Varying an antibody against a DUF1033 protein

A loop phenylalanine, with several antibody side chains gathered around it, marks the binding site on this DUF1033 domain-containing protein from Bacillales. The site also holds two tryptophans and many acidic residues. The binder is an antibody Fv.

Target sequence: MYTIIYMKADYEPWWKFEGWEAFIQTNETFETEEQFESALQTKLQHFRLTYDNEETKEGGFWAFWSEDESVFCEACDDDVQIYHGIIALKSEK

Starting design: VH: EVQLVQSGAEVKKPGSSVKVSCKASGYTFTRYSMHWVRQAPGQGLEWIGEILVRFGLTKYNQKFKDRATLTVDKSTSTAYMELSSLRSEDTAVYYCARSNYALKYTYFQVWGQGTLVTVSS VL: DIQMTQSPSSVSASVGDRVTITCKASQSIYNYLAWYQQKPGKSPKLLIYKAGTLASGVPSRFSDSGSGTDFTLTISSLQPEDFATYFCQQDLESPTTFGGGTKVEIK

Predicted starting complex, target first:
Amino acid sequence: MYTIIYMKADYEPWWKFEGWEAFIQTNETFETEEQFESALQTKLQHFRLTYDNEETKEGGFWAFWSEDESVFCEACDDDVQIYHGIIALKSEK
Amino acid sequence: EVQLVQSGAEVKKPGSSVKVSCKASGYTFTRYSMHWVRQAPGQGLEWIGEILVRFGLTKYNQKFKDRATLTVDKSTSTAYMELSSLRSEDTAVYYCARSNYALKYTYFQVWGQGTLVTVSS
Amino acid sequence: DIQMTQSPSSVSASVGDRVTITCKASQSIYNYLAWYQQKPGKSPKLLIYKAGTLASGVPSRFSDSGSGTDFTLTISSLQPEDFATYFCQQDLESPTTFGGGTKVEIK
Repeated sequence: MYTIIYMKADYEPWWKFEGWEAFIQTNETFETEEQFESALQTKLQHFRLTYDNEETKEGGFWAFWSEDESVFCEACDDDVQIYHGIIALKSEK
Repeated sequence: EVQLVQSGAEVKKPGSSVKVSCKASGYTFTRYSMHWVRQAPGQGLEWIGEILVRFGLTKYNQKFKDRATLTVDKSTSTAYMELSSLRSEDTAVYYCARSNYALKYTYFQVWGQGTLVTVSS
Repeated sequence: DIQMTQSPSSVSASVGDRVTITCKASQSIYNYLAWYQQKPGKSPKLLIYKAGTLASGVPSRFSDSGSGTDFTLTISSLQPEDFATYFCQQDLESPTTFGGGTKVEIK
């Protein structure tokens, strides 16, 4: 089984701090590698057109952001960057 | 200069808890992650977990998830690791170590001096 | 979890010798590898990170090679201060894991 996760959080998707699952926006599953790869490339292309910045980490992680998308963090007494994270997983039974 | 200074050695009985402190100085405490790593006598290193100081966000090695608690006190630039339900196999030197959260790599250039925790009946 | 298998467990060597230590990951870790030196009673010291980048202040006699699963730390000419235990670390995924260590001893 193949999975594409989109999450929206104030940190990049590769950190997966405790409770990160609450930030998942979509969770798409695919039966074949061909369907998965096609969907992944389509989603990455869309995000590259939508957001100004991108960073990657090996193991199936992408982070996208725009500098003007931030929120005030009361606990930090400062603005924090919002990240749009893509996680690509190849799950085995 | 960047320093991590840990609390002193502890002797504990099985079933009890220990709380080790790590006081940071010489850098902006909230700009980095603090990690905890242990080393049993004659053994290798074992990662316990991480706390991102700015947000208080934590991540644990699943082996310790139900027994370890990482916290920080920003006002004193001090990190804490508490380990509960101690057993003899928890006898080890416990280190705090700093990593740069802004990088996608996790490596430890700054370490505390270590705290020996001995668990014996 | 990614397991790091380190060999040999110990090596006896003389000053001036070339020493090699190997580290094998249970799956590809790309270049997410670091090496540490630890002397008795002391905390670890970072030597190399990102599979080939020397940490600040580390002598050029230390190097590594490899990528993917097989990595080698080399000390080109052993010095008296290099007698220590050496550990590798993967930092690709959580939990970060370490090799079992290699003790470099005086012959």

Every structure and every effect on binding here comes from a computer model, and none has been measured. Antibody residues carry H: or L: for the heavy or light chain, target residues have no prefix, and numbering runs sequentially along each chain. Each design is built on and compared with the reference, the best design so far.

The first design puts phenylalanine in place of L:Tyr32, in CDR-L1, and computed binding goes down. The tyrosine lies against Lys57 and Glu58 and hydrogen bonds to Glu58. The variant cannot be placed reliably on the target, but phenylalanine lacks only the hydroxyl, so losing that bond is a likely cause.

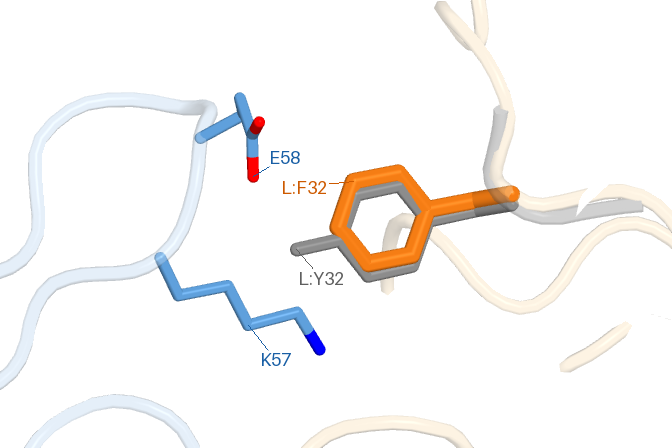
Phenylalanine (orange) in place of L:Tyr32 (gray), overlaid on the reference pose, with the target's Lys57 and Glu58 in blue. Only one of the repeated predictions is pictured each time, with dashes for its possible hydrogen bonds; some don't hold up in repeat predictions, and the text doesn't count them.

With tyrosine in place of H:Lys104, in CDR-H3, the antibody is less likely to bind, by the model. The lysine rests against Trp14 and Lys57, forms a salt bridge with Glu55 and hydrogen bonds to the Thr56 backbone, while its own backbone bonds to Lys57. The variant's pose is uncertain, but a neutral ring cannot supply that salt bridge.

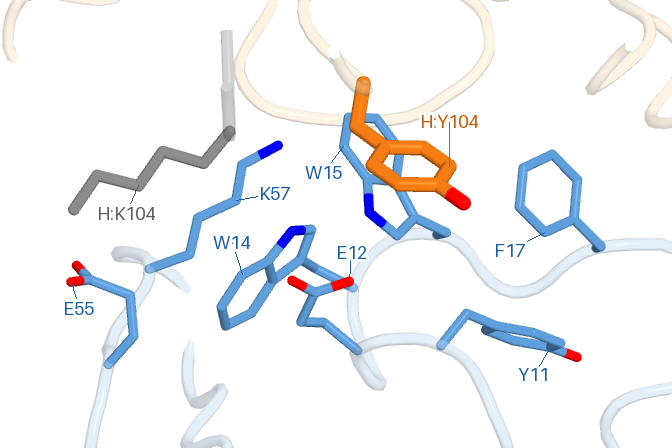
Tyrosine in place of H:Lys104, overlaid on the reference pose near Trp14, Glu55 and Lys57.

Tyrosine in place of L:Thr96, in CDR-L3, raises computed binding. The threonine has no consistent contact with the target, whereas the tyrosine just reaches Trp15. The larger ring may fill spare room or support neighbouring loops, though so faint a contact hardly explains the gain. This design becomes the reference.

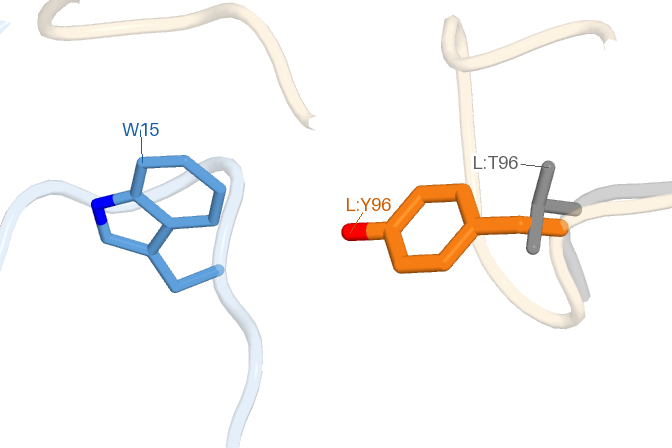
Tyrosine in place of L:Thr96, beside Trp15.

Next comes isoleucine in place of L:Tyr32, and computed binding falls steeply. The model finds no dependable pose. Isoleucine has neither the hydroxyl that bonds to Glu58 nor the flat ring that lies along Lys57 and Glu58. Alongside the phenylalanine result, this suggests that both features count, although the two designs have different references.

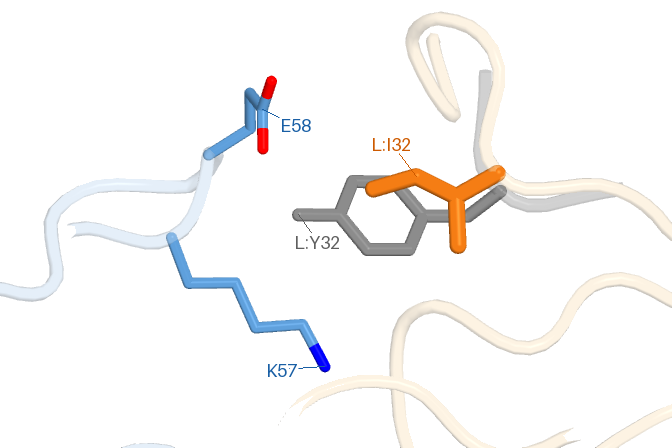
Isoleucine in place of L:Tyr32, overlaid on the reference pose with Lys57 and Glu58.

One design combines glutamate in place of H:Leu52 and histidine in place of H:Arg54, both in CDR-H2, with tyrosine in place of L:Asp91, in CDR-L3. By the model, it is far less likely to bind. In the reference, the leucine sits against Phe17, the aspartate grazes Lys57, and the arginine touches Cys76, pairs with Asp78 and bonds to the Asp79 backbone. A charge beside Phe17 or a lost salt bridge could each be costly, but with no reliable pose and three simultaneous mutations, the cause stays open.

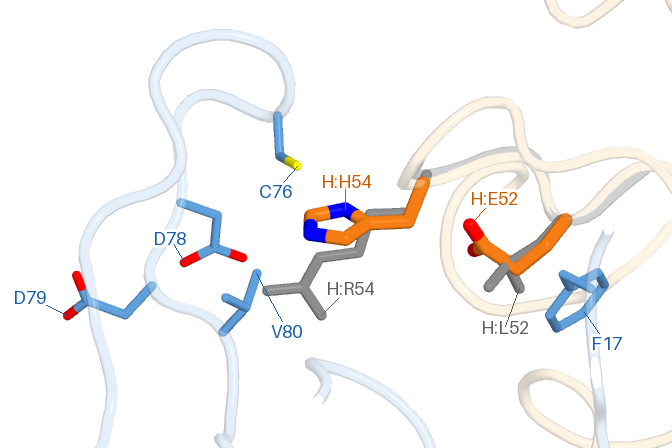
Glutamate in place of H:Leu52 and histidine in place of H:Arg54, overlaid on the reference pose near Phe17, Asp78 and Asp79.

Tyrosine in place of H:Lys104, now alongside L:Tyr96, sends computed binding far down. The lysine has the same partners as before, including Glu55, and the variant again has no trustworthy placement. The light-chain mutation evidently does not make up for removing it.

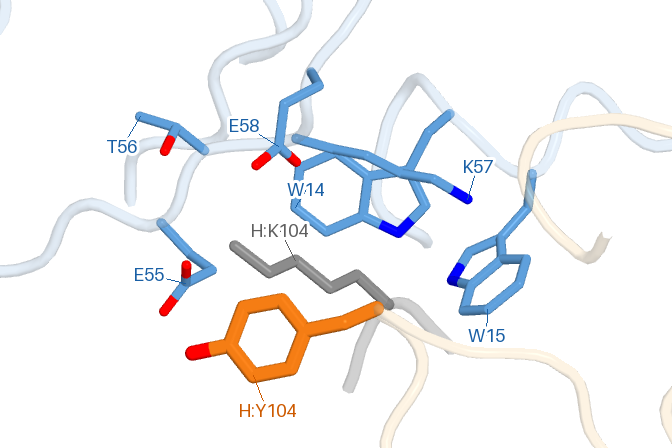
Tyrosine in place of H:Lys104, overlaid on the reference pose with Trp14, Glu55, Thr56 and Lys57.

Histidine in place of H:Leu57, in CDR-H2, makes binding more likely, by the model. Like leucine, it nestles against Tyr11 and Phe17, but it adds a hydrogen bond to Asp10. A polar ring seems well suited to a spot where aromatic and acidic residues meet. Nearby, H:Lys59 shifts its hydrogen bond from the backbone of Trp15 to that of Lys16, and the H:Tyr60 backbone gains one to Glu18. The histidine is carried forward.

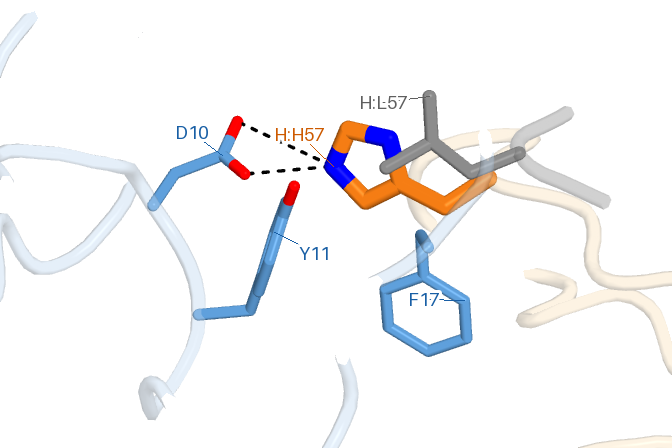
Histidine in place of H:Leu57, with Asp10, Tyr11 and Phe17.

CDR-H3 then takes threonine in place of H:Leu103, valine in place of H:Thr106 and aspartate in place of H:Gln109. Computed binding goes up. Position H:103 only brushes Trp15 before and after, and H:109 has no lasting target contact either way. At H:106, a glancing touch on Trp15 becomes proper packing. Exchanging a hydroxyl for a methyl plausibly suits the tryptophan ring, but no design tests it alone. All three mutations join the reference.

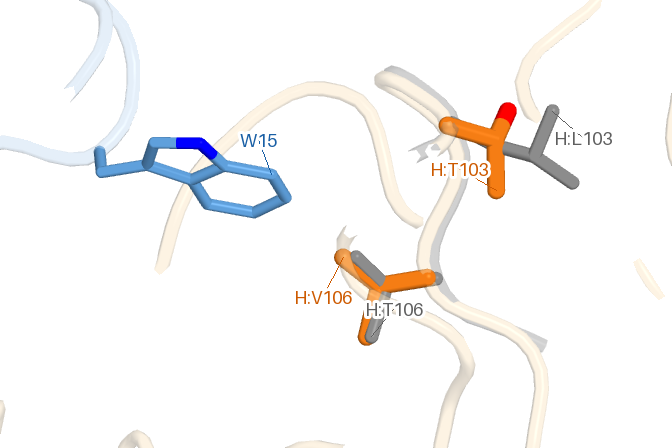
Threonine in place of H:Leu103 and valine in place of H:Thr106, with Trp15.

With aspartate in place of H:His57, computed binding drops sharply, and the model cannot settle on a pose. Aspartate has no ring to lay against Tyr11 and Phe17. It would also bring a negative charge toward Asp10, the histidine's hydrogen-bond partner, so repulsion probably adds to the loss.

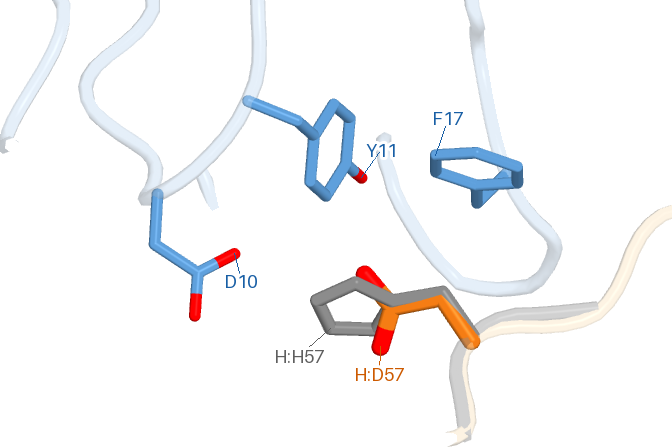
Aspartate in place of H:His57, overlaid on the reference pose with Asp10, Tyr11 and Phe17.

Valine in place of H:Thr58, in CDR-H2, leaves computed binding about level. This position holds Glu18 through a hydrogen bond between backbones, which either residue can make. Valine adds some packing against Glu18 without clear benefit, and the reference keeps threonine.

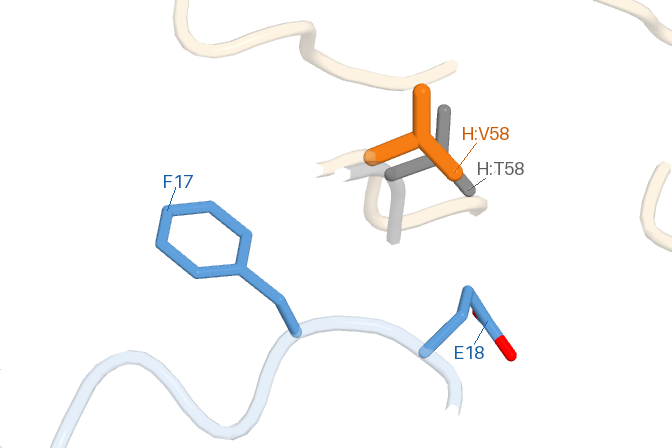
Valine in place of H:Thr58, with Phe17 and Glu18.

A design with asparagine in place of H:His57 is less likely to bind, by the model. Asparagine still meets Phe17, but the Tyr11 contact and the Asp10 hydrogen bond disappear. Being polar is apparently not enough, and histidine's reach and shape may be what let it serve all three partners.

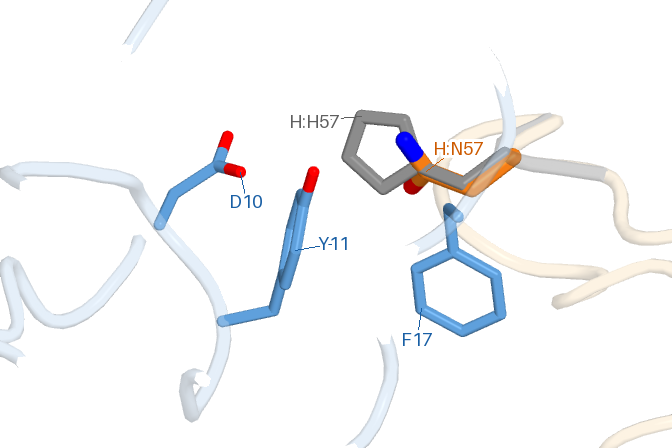
Asparagine in place of H:His57, with Asp10, Tyr11 and Phe17.

In CDR-H2, arginine in place of H:Glu50, glycine in place of H:Arg54 and glutamine in place of H:Thr58 together lower computed binding greatly. The original residues contact Phe17, the Asp78 and Asp79 pair, and Glu18, respectively. No convincing pose emerges for the variant. Glycine gives up a salt bridge and the new arginine might crowd Phe17, but the effects cannot be separated.

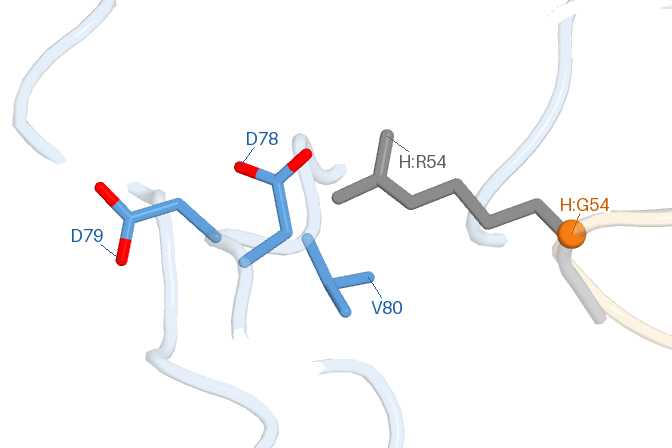
Glycine in place of H:Arg54, overlaid on the reference pose with Asp78, Asp79 and Val80.

Computed binding hardly moves with methionine in place of H:Leu52. Both side chains lean on Phe17, which suggests that either flexible or branched hydrophobic bulk can do this job. Leucine stays in the reference.

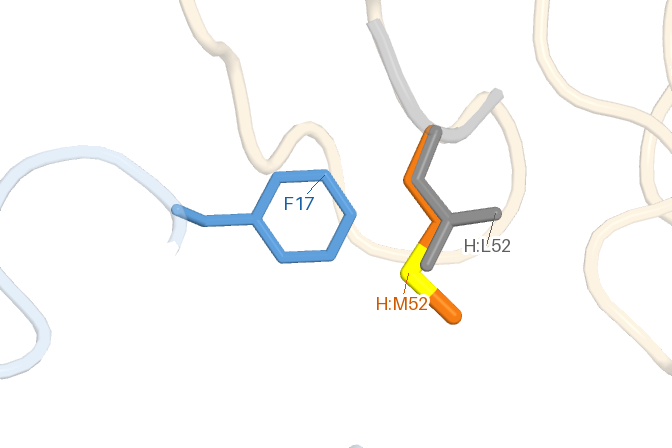
Methionine in place of H:Leu52, beside Phe17.

Glycine in place of H:His57 takes computed binding down. Without a side chain, the position loses Asp10 and Tyr11 and only skims Phe17. Its neighbours change too: H:Lys59 leaves Phe17 and moves its hydrogen bond back from Lys16 to Trp15, and H:Tyr60 loses its backbone bond to Glu18. The histidine may therefore help position this whole stretch.

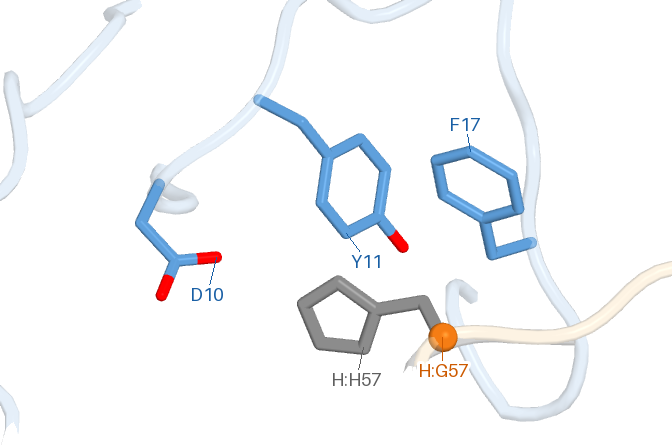
Glycine in place of H:His57, with Asp10, Tyr11 and Phe17.

On the current reference, tyrosine in place of H:Lys104 makes the antibody much less likely to bind, by the model. This time the new contacts can be read. Tyrosine keeps the packing against Trp14 and Lys57 and the hydrogen bond to the Thr56 backbone, but it merely lies against Glu55, where lysine forms a salt bridge. That points to the positive charge as the missing feature.

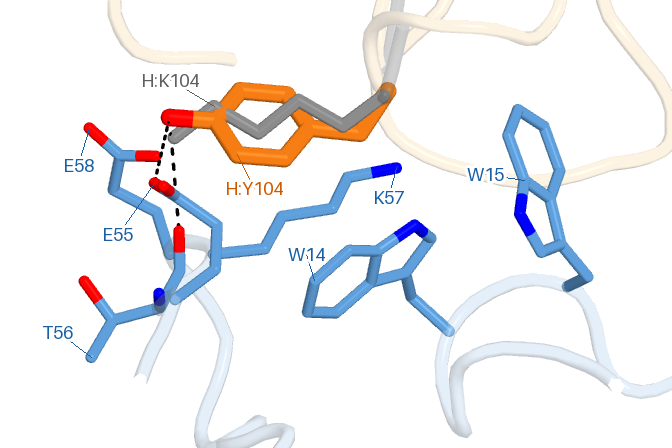
Tyrosine in place of H:Lys104, with Trp14, Glu55, Thr56 and Lys57.

With lysine in place of H:Arg54, computed binding rises. Lysine preserves the salt bridge to Asp78, gives up the bond to the Asp79 backbone and settles against Cys76 and Asp78, while H:Phe55 gains contact with Asp10. The slimmer side chain may let the loop fit more closely at no cost in charge. This mutation is kept.

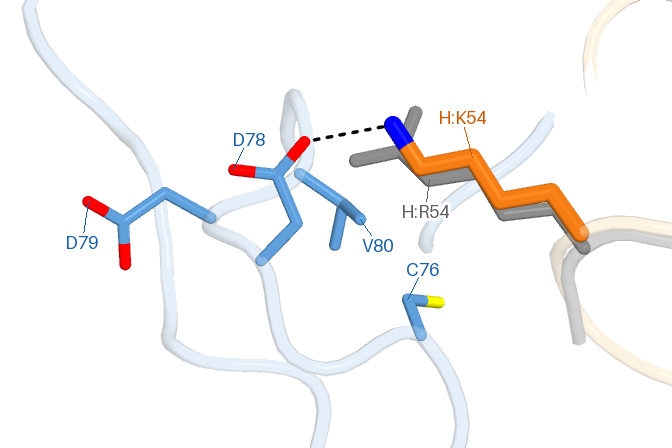
Lysine in place of H:Arg54, with Cys76, Asp78, Asp79 and Val80.

The best design overall carries H:Lys54, H:His57, H:Thr103, H:Val106, H:Asp109 and L:Tyr96. Its computed binding is far above that of the starting design, and its interface is predicted with confidence.

Final design: VH: EVQLVQSGAEVKKPGSSVKVSCKASGYTFTRYSMHWVRQAPGQGLEWIGEILVKFGHTKYNQKFKDRATLTVDKSTSTAYMELSSLRSEDTAVYYCARSNYATKYVYFDVWGQGTLVTVSS VL: DIQMTQSPSSVSASVGDRVTITCKASQSIYNYLAWYQQKPGKSPKLLIYKAGTLASGVPSRFSDSGSGTDFTLTISSLQPEDFATYFCQQDLESPYTFGGGTKVEIK

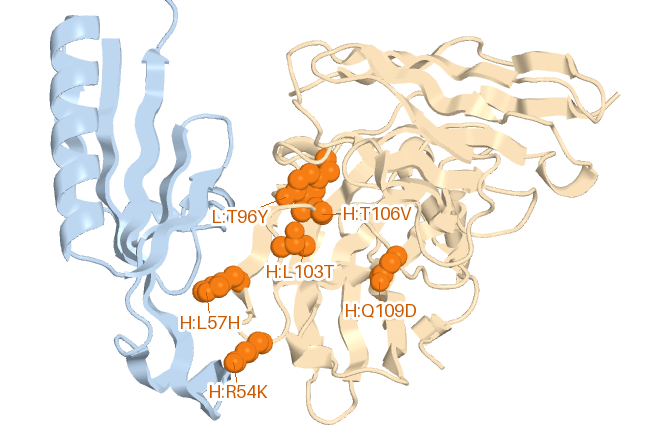
The final complex, with the target pale blue, the antibody pale orange and the side chains that differ from the start as orange spheres.

Against this target, the predictions favor packing around the site's aromatic residues, flanked by positive charges that meet its acids. Phe17 is surrounded by H:Glu50, H:Leu52, H:His57 and H:Lys59. Leucine or methionine serves at H:52, while H:57 does best with histidine, which both packs and bonds to Asp10. Lysine is the preferred residue among those tried at H:104, facing Glu55, and at H:54, facing Asp78. Tyrosine at L:32 offers a ring and a hydroxyl to the Lys57 and Glu58 patch. Near Trp15, the predictions favor tyrosine at L:96 and, as part of a group of mutations, valine at H:106. Position H:58 bonds through its backbone and accepts threonine or valine.

The predictions argue against trading the charge at H:104 for an aromatic ring, stripping the hydroxyl or ring from L:32, and putting an acidic or smaller residue at H:57. Both combinations that remove the positive charge at H:54 also fare badly, though their other mutations may share the blame.